Substitutions in an antibody Fv against a Hymenobacter DUF4296 protein

The target is a DUF4296 domain-containing protein from Hymenobacter. Its site is helical, a hydrophobic patch bordered by acidic residues and arginines.

Target sequence: MKNRFVLLLFLLSGIVGACQKPEDVVPPRQLVPQNKMVSLLADIHILESRVDAAALPTDSARALFRQQQQQLFKRYDVTDSSFRQSYRYYAVHGKDLDDIYKTVVDTLSKREIRLGGHPE

Starting Fv: VH: QVQLQQSGPRLVRPSQTLSLTCAISGDSISSRLSLSSWIRQSPSRGLEWLGRTHPYGSRNDDYAVSVKSRITVNPDTSRNQFTLQLNSVTPEDTALYYCARERRRFLFWPGFIYYWGQGTLVTVSS VL: QSALTQPASVSGSPGQSITISCTGTSSDVGSDDDVSWYQQHPDKAPKVLLYEVNIRPSGVSSRFSGSKSGNTASLTISGLQAEDQADYHCSSYGKYGIIVFGGGTKLTVL

The two are predicted to dock like this:
């Protein structure tokens, strides 16, 4: 019979005693508001699609993406640090990031229709 | 919660193919921001990243130069698992093999190894 | 020869702070903020401590902190405890999107 099953049950029981709870994350000093986060993430995902379509070697694709992402941060008046801390804040609060991404998907659909013509 | 469960043989003869399987529970192999990879560890070489497969988007499988001619990492989306195949093994391939999940913020952003399997010690000998 | 250079061993007494270095090149450690640190206890799989130089995933003690300057990243463990005795591995992305590891550092407490 499987000793792994018994070990897995002990590991699951032992998790209660470990410090596996979510870290308390306070809002960053310059939290990126949800509506700005939606627009910025939509533009980042459009950038991802463009870089992916260019079929560049891995190092070139990473370099291009980072260069263009920094231009997006500058345009939105956010720093790399404020973006990363805001993303982490929304992710730890679970439902907030899910709500943001529902709106990002809707925003991408509207932009694609406006930029690429009728999708039907 | 995510768990990785490894399976496969512990003894392989030289010149044969080493095959290992990693089953994922608590997450989808096709998650957009997660990648599936294999890492091995030996006393002489330490930790050695071997390669990854991309379950989403472009075909950008990446392999370490030292094994690139002999390695394949294959996703099996229907079973939510992935495999390592390492051909033409020698005793130098004896190591503790880990499957792993890498996580990244965006498709082209560098990631990190978020989940590790428990490891499978594979011995290559006659 | 590992791609990233770590000291083979470091030691410290309980309650002290220690720092482990990880030196690479401008193509890996010096390129982007993509250094990660992994803790490995004997006979256990590694576990992530830090990623993106200094970000702790949930459940990792604030006693672990990270920094980077030029081609060298550092892991600092403050308030050293007996259970911190382990192997510590750094990693970074290298060319062609591969992951490169340091040789590992054995931390001895006492």
């Amino acid at each position: 019979m499987k000793n792994r099953f018994v070990l897995l049950l002990f590991l699951l029981s032992g998790i209660v005693g470990a410090c596996q709870k979510p870290e308390d994350v306070v809002p960053p000093r310059q939290l990126v508001p949800q509506n700005k986060m939606v627009s910025l993430l939509a533009d980042i995902h459009i950038l991802e699609s463009r870089v992916d379509a260019a079929a560049l070697p891995t190092d070139s694709a990473r370099a291009l993406f980072r260069q263009q992402q920094q231009q997006l941060f500058k345009r939105y008046d956010v720093t790399d640090s404020s973006f990363r801390q805001s993303y982490r804040y929304y992710a730890v609060h679970g439902k907030d990031l899910d709500d943001i991404y529902k709106t990002v998907v809707d925003t991408l659909s509207k932009r694609e229709i406006r930029l690429g013509g009728h999708p039907e | 919660q995510v768990q990785l469960q490894q399976s496969g043989p512990r003894l392989v003869r030289p010149s044969q193919t080493l095959s290992l399987t990693c089953a994922i529970s608590g997450d989808s192999i096709s998650s957009r921001l997660s990648l599936s990879s294999w890492i091995r560890q030996s006393p002489s070489r330490g930790l050695e990243w071997l390669g990854r497969t991309h379950p989403y988007g472009s075909r950008n499988d990446d392999y370490a130069v030292s094994v690139k001619s002999r390695i394949t990492v294959n996703p099996d989306t229907s079973r939510n698992q992935f495999t390592l195949q390492l051909n033409s093994v020698t005793p130098e391939d004896t190591a503790l093999y880990y499957c792993a999940r890498e996580r990244r913020r965006f498709l082209f952003w560098p990631g990190f190894i978020y989940y590790w399997g428990q490891g499978t010690l594979v011995t290559v000998s006659s | 020869q590992s791609a990233l250079t770590q000291p083979a061993s470091v030691s410290g007494s309980p309650g002290q702070s220690i720092t482990i270095s990880c030196t690479g090149t401008s193509s890996d450690v010096g390129s982007d903020d993509d250094v990660s640190w992994y803790q490995q206890h004997p006979d256990k799989a590694p576990k992530v401590l830090l990623y993106e130089v200094n970000i702790r995933p949930s459940g990792v003690s604030s006693r672990f902190s990270g920094s980077k300057s030029g081609n060298t990243a550092s892991l600092t463990i403050s308030g050293l405890q007996a259970e911190d005795q382990a192997d510590y591995h750094c990693s970074s992305y290298g060319k062609y999107g591969i992951i490169v590891f340091g040789g590992g550092t054995k931390l001895t407490v006492l």

All structures and binding outcomes here are computed, and none has been measured. Numbering runs sequentially along each chain. Antibody residues are marked heavy or light, and unmarked residues are the target's.

We begin with Y to G at light position 96, in CDR-L3, where the tyrosine has a backbone hydrogen bond to D59. This sequence is predicted to bind about as tightly as the start, which remains the running best. Glycine keeps the bond, so the ring is probably dispensable.

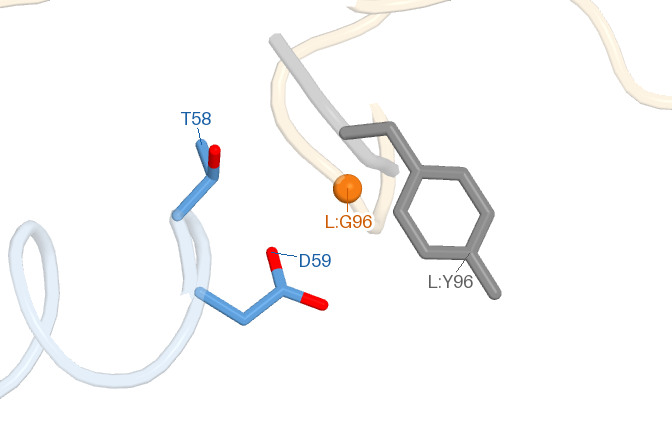
Light Y to G at position 96 near T58 and D59, with the old side chain gray, the new orange and target residues blue. In every panel, a dashed line is a polar contact in that particular model; the discussion ignores those that don't recur across predictions.

Next is F to V at heavy position 108, in CDR-H3, whose ring lies against E48, V51, D52, A61 and F65. The substitution probably impairs binding and is dropped. No reliable pose emerges, but valine is presumably too short to span that surface.

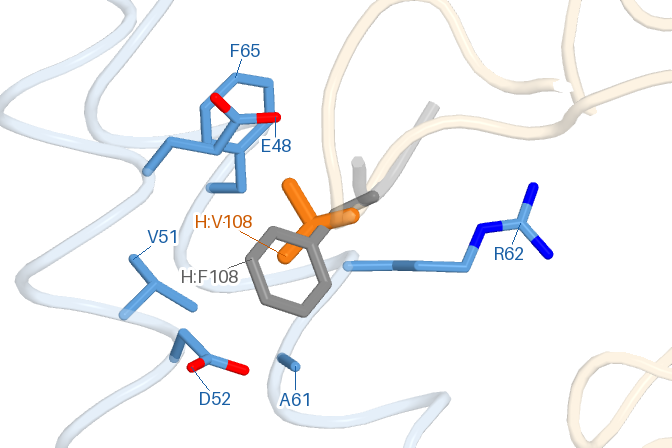
Heavy F to V at position 108, with E48, V51, D52, A61 and F65.

S to R at light position 31 replaces a CDR-L1 serine with no consistent target contact. The model expects improved binding, and this becomes the running best. The pose shifts and the arginine sits near R62, a like charge, so the contacts don't explain the gain.

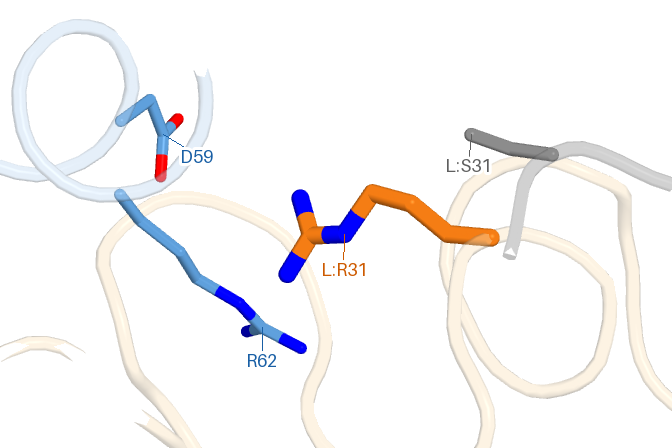
Light S to R at position 31, with D59 and R62.

Y to T at heavy position 56 removes a CDR-H2 ring resting on G116. The predicted grip is about the same, so tyrosine stays. In a shifted pose, threonine finds no lasting partner, which suggests the G116 contact is worth little.

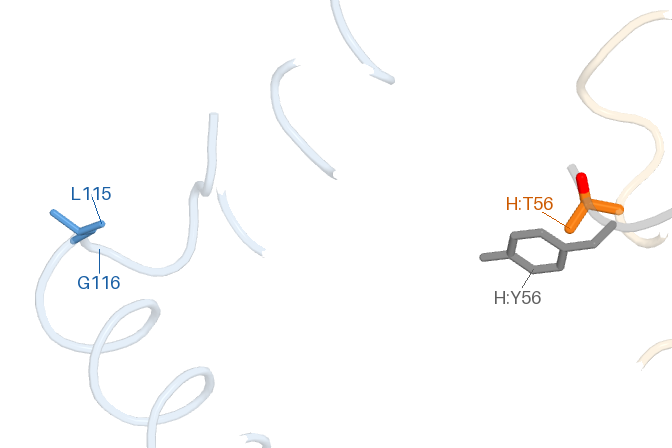
Heavy Y to T at position 56, with L115 and G116.

W to E at heavy position 109 changes a CDR-H3 tryptophan that only grazes F65 and Q69. My read of the prediction is a large gain in affinity, and the substitution is carried forward. Glutamate merely brushes F65, but the pose moves: heavy D61 gains a hydrogen bond to T58 and light R31 a salt bridge to D59, while light D33 loses its bridge to R84. Shedding a bulky, underused ring may let the Fv settle better.

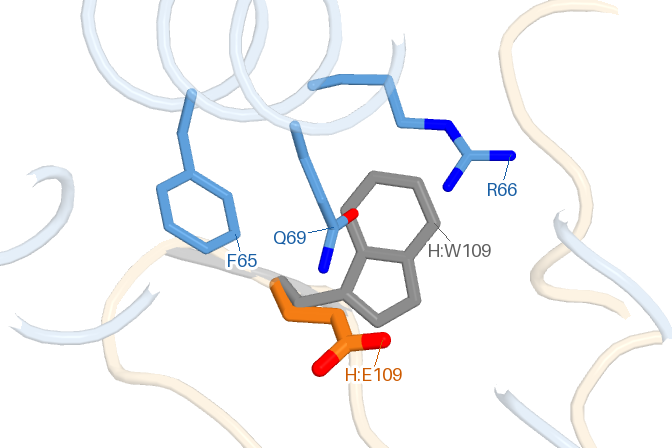
Heavy W to E at position 109, with F65, R66 and Q69.

R to Y at heavy position 105 replaces a CDR-H3 arginine lying against F83 and Y87. The model says this greatly weakens the interface, so arginine stays. Tyrosine keeps Y87 and hydrogen-bonds to R88, but leaves F83, and the shifted pose costs light R56 its backbone bond to R88. New contacts elsewhere, including a bridge from heavy E109 to R84, apparently cannot compensate.

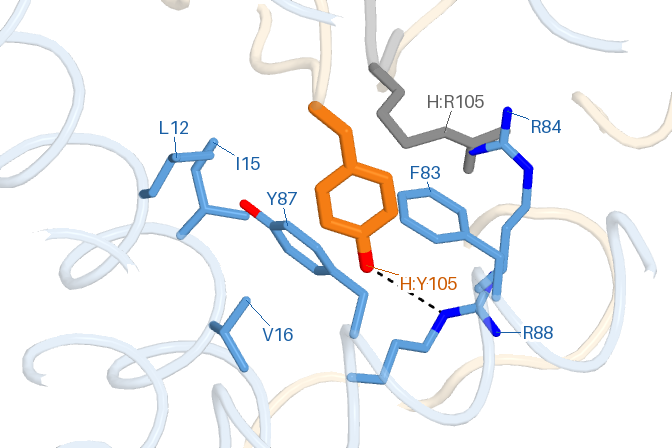
Heavy R to Y at position 105, with F83, R84, Y87 and R88.

E to D at light position 52 shortens a CDR-L2 residue that holds R84 by packing, a salt bridge and a backbone hydrogen bond. The variant is predicted to bind about as tightly and is not adopted. Aspartate retains only the packing, though contacts gained as the pose shifts, such as heavy F106 with E48, may offset the loss.

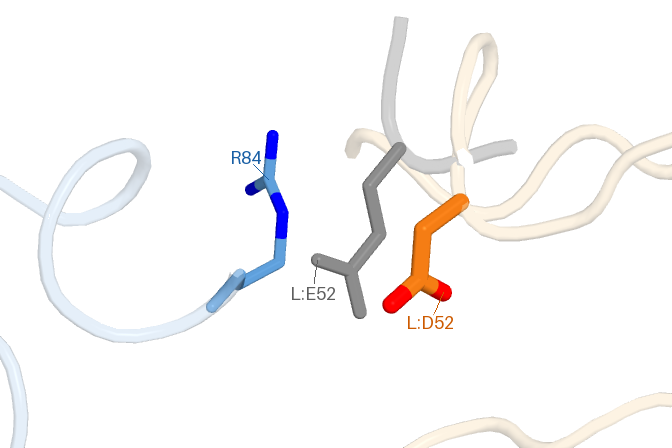
Light E to D at position 52, with R84.

P to E at heavy position 110 alters a CDR-H3 proline in glancing contact with R62. It probably makes no real difference to binding, and proline remains. Glutamate lies against R62 and forms a salt bridge, but heavy D61 lets go of T58 and light R31 of D59, which looks like an even trade.

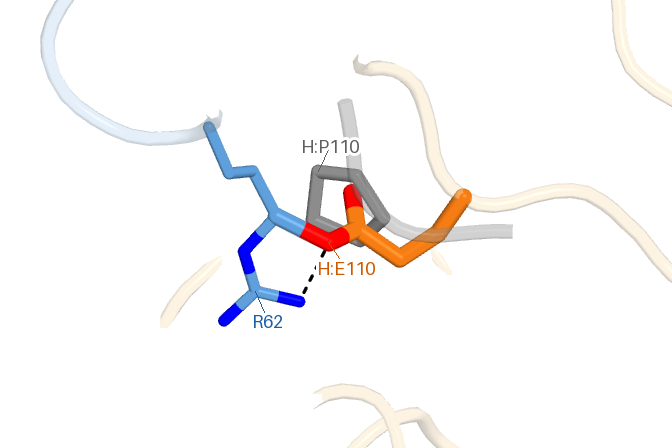
Heavy P to E at position 110, with R62.

R to V at heavy position 32 removes a CDR-H1 salt bridge to E48. The model expects greatly diminished binding, and the variant is discarded. Valine meets L9 in a shifted pose, and light R31 loses D59. A small hydrophobic contact seems a poor exchange for those charge pairs.

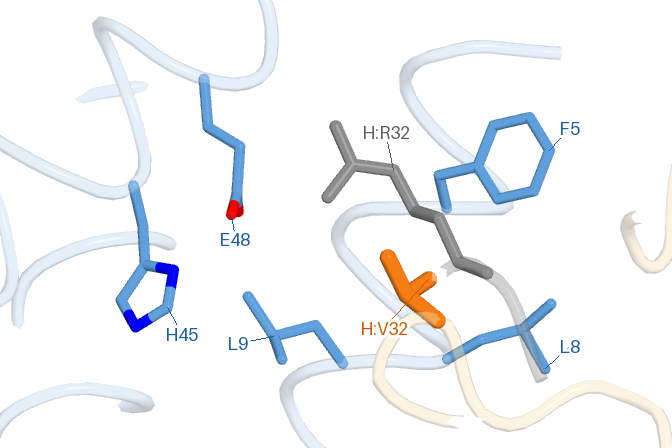
Heavy R to V at position 32, with L9, H45 and E48.

F to Y at heavy position 106 adds a hydroxyl to the CDR-H3 ring nestled among L41, I44, H45, F65 and F83. The predicted grip is far worse, so phenylalanine stays. There is no trustworthy pose to inspect, but I suspect this largely nonpolar pocket has neither room nor a partner for the hydroxyl.

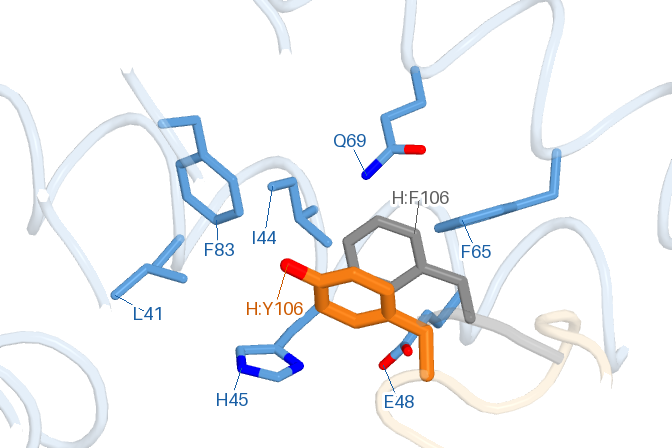
Heavy F to Y at position 106, with L41, I44, H45, F65 and F83.

R to G at heavy position 105 deletes the side chain that rests on F83 and Y87. I read this as a probable large loss in affinity, and the running best stands. The model cannot place this variant with confidence. Since tyrosine also fares badly, arginine's flexible reach, and perhaps its charge, seems to matter.

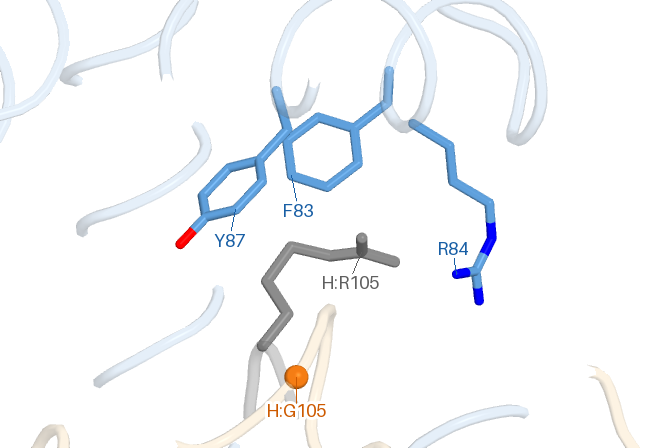
Heavy R to G at position 105, with F83, R84 and Y87.

R to Y at heavy position 32 again replaces the arginine paired with E48. The model says the interface weakens, so arginine is retained. Tyrosine hydrogen-bonds to E48, plausibly a partial substitute for the salt bridge, which would fit its smaller penalty than valine's.

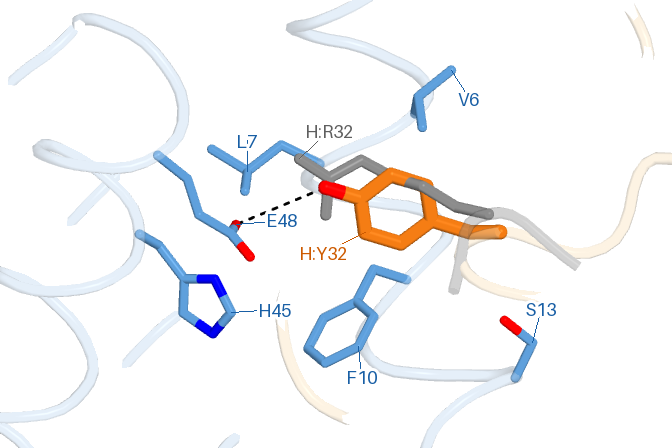
Heavy R to Y at position 32, with F10, H45 and E48.

L to Q at heavy position 107 changes a CDR-H3 leucine that leans on E48 and shares a backbone hydrogen bond with it. This sequence is predicted to bind more tightly and becomes the running best. Glutamine keeps only the bond, heavy F106 picks up packing against E48, and heavy D61 loses T58. A polar side chain may suit this acidic edge better.

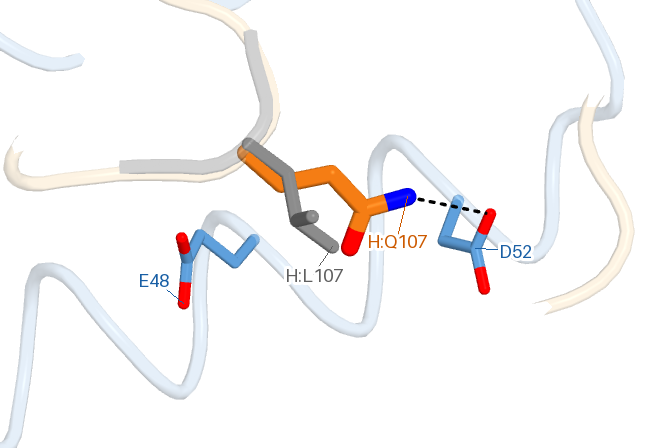
Heavy L to Q at position 107, with E48 and D52.

N to R at heavy position 60 changes a CDR-H2 residue with no regular partner on the target. It probably leaves binding much as it is and is not kept. Arginine finds no partner either, so the position likely lies outside the interface.

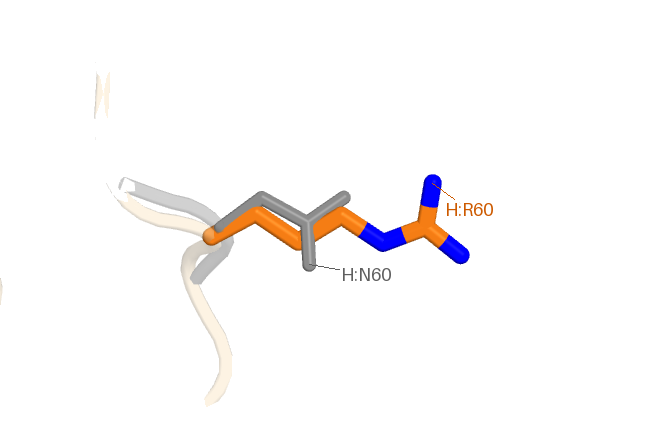
Heavy N to R at position 60, with the old binder overlaid on the new pose and no target residue near enough to draw.

L to N at heavy position 33 replaces a CDR-H1 leucine that makes no stable target contact. The model expects essentially unaltered binding, and leucine stays. Asparagine is equally unengaged, presumably why its polarity matters little.

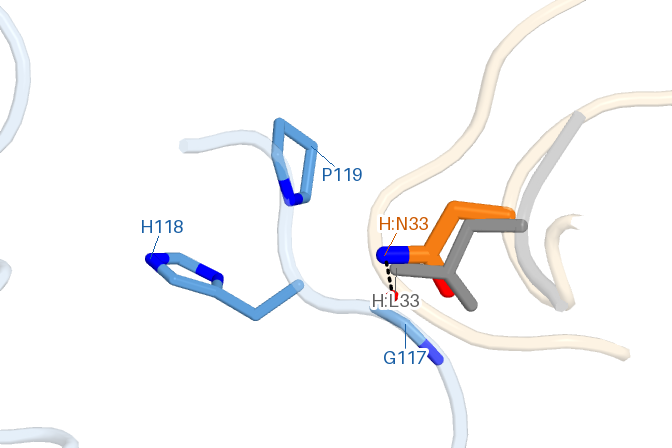
Heavy L to N at position 33, with G117, H118 and P119.

Y to H at light position 96 revisits the tyrosine with the backbone bond to D59. The predicted grip is about the same, leaving the running best unchanged. Histidine preserves the bond as glycine does, suggesting that the main chain does the work.

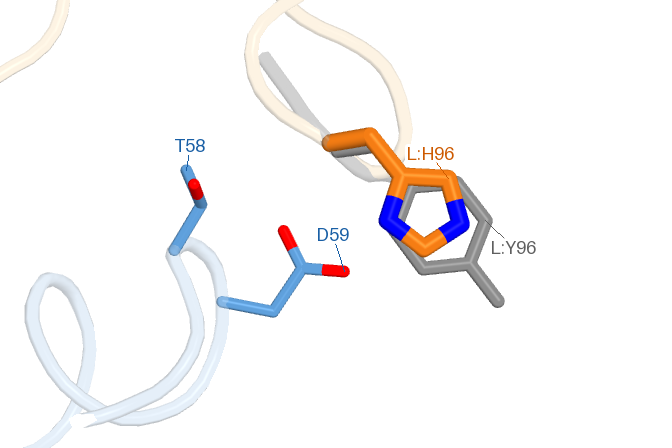
Light Y to H at position 96, with T58 and D59.

The best design overall carries S to R at light position 31, W to E at heavy position 109 and L to Q at heavy position 107. It is predicted to bind far better than the start, with a confidently modelled interface.

Final Fv: VH: QVQLQQSGPRLVRPSQTLSLTCAISGDSISSRLSLSSWIRQSPSRGLEWLGRTHPYGSRNDDYAVSVKSRITVNPDTSRNQFTLQLNSVTPEDTALYYCARERRRFQFEPGFIYYWGQGTLVTVSS VL: QSALTQPASVSGSPGQSITISCTGTSSDVGRDDDVSWYQQHPDKAPKVLLYEVNIRPSGVSSRFSGSKSGNTASLTISGLQAEDQADYHCSSYGKYGIIVFGGGTKLTVL

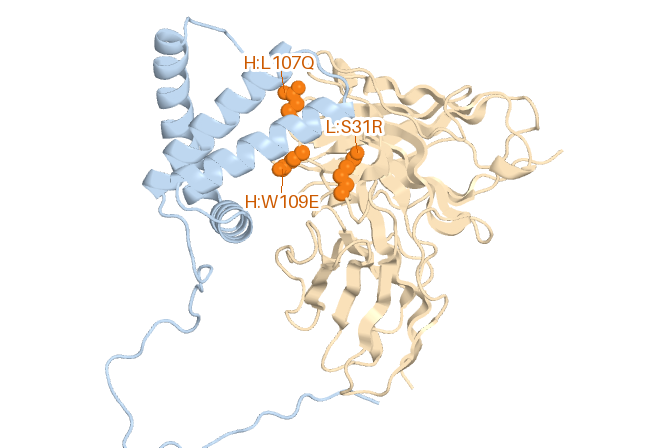
The whole final complex, with the target pale blue, the binder pale orange and side chains that differ from the start as orange spheres.

The predictions favor a binder anchored by CDR-H3, with phenylalanine at heavy 106 in the pocket around L41, I44 and F83, and another at heavy 108 across V51, A61 and F65. They favor arginine at heavy 105 against Y87, and at heavy 32, although the latter's bridge to E48 is not among the final model's contacts. Beside the anchors they prefer polar residues, glutamine at heavy 107 and glutamate at heavy 109.

Around that core, the favored design matches charges: light D32 with R62 and R66, light D34 with R62, light E52 with R84 and light R31 with D59. Light I55 and light R56 hold R88, while light 96 tolerates different side chains. The predictions argue against shrinking the ring at heavy 108, hydroxylating the one at heavy 106, replacing the arginine at heavy 32 or 105, or keeping tryptophan at heavy 109. They also suggest that a new salt bridge brings little when it costs contacts elsewhere.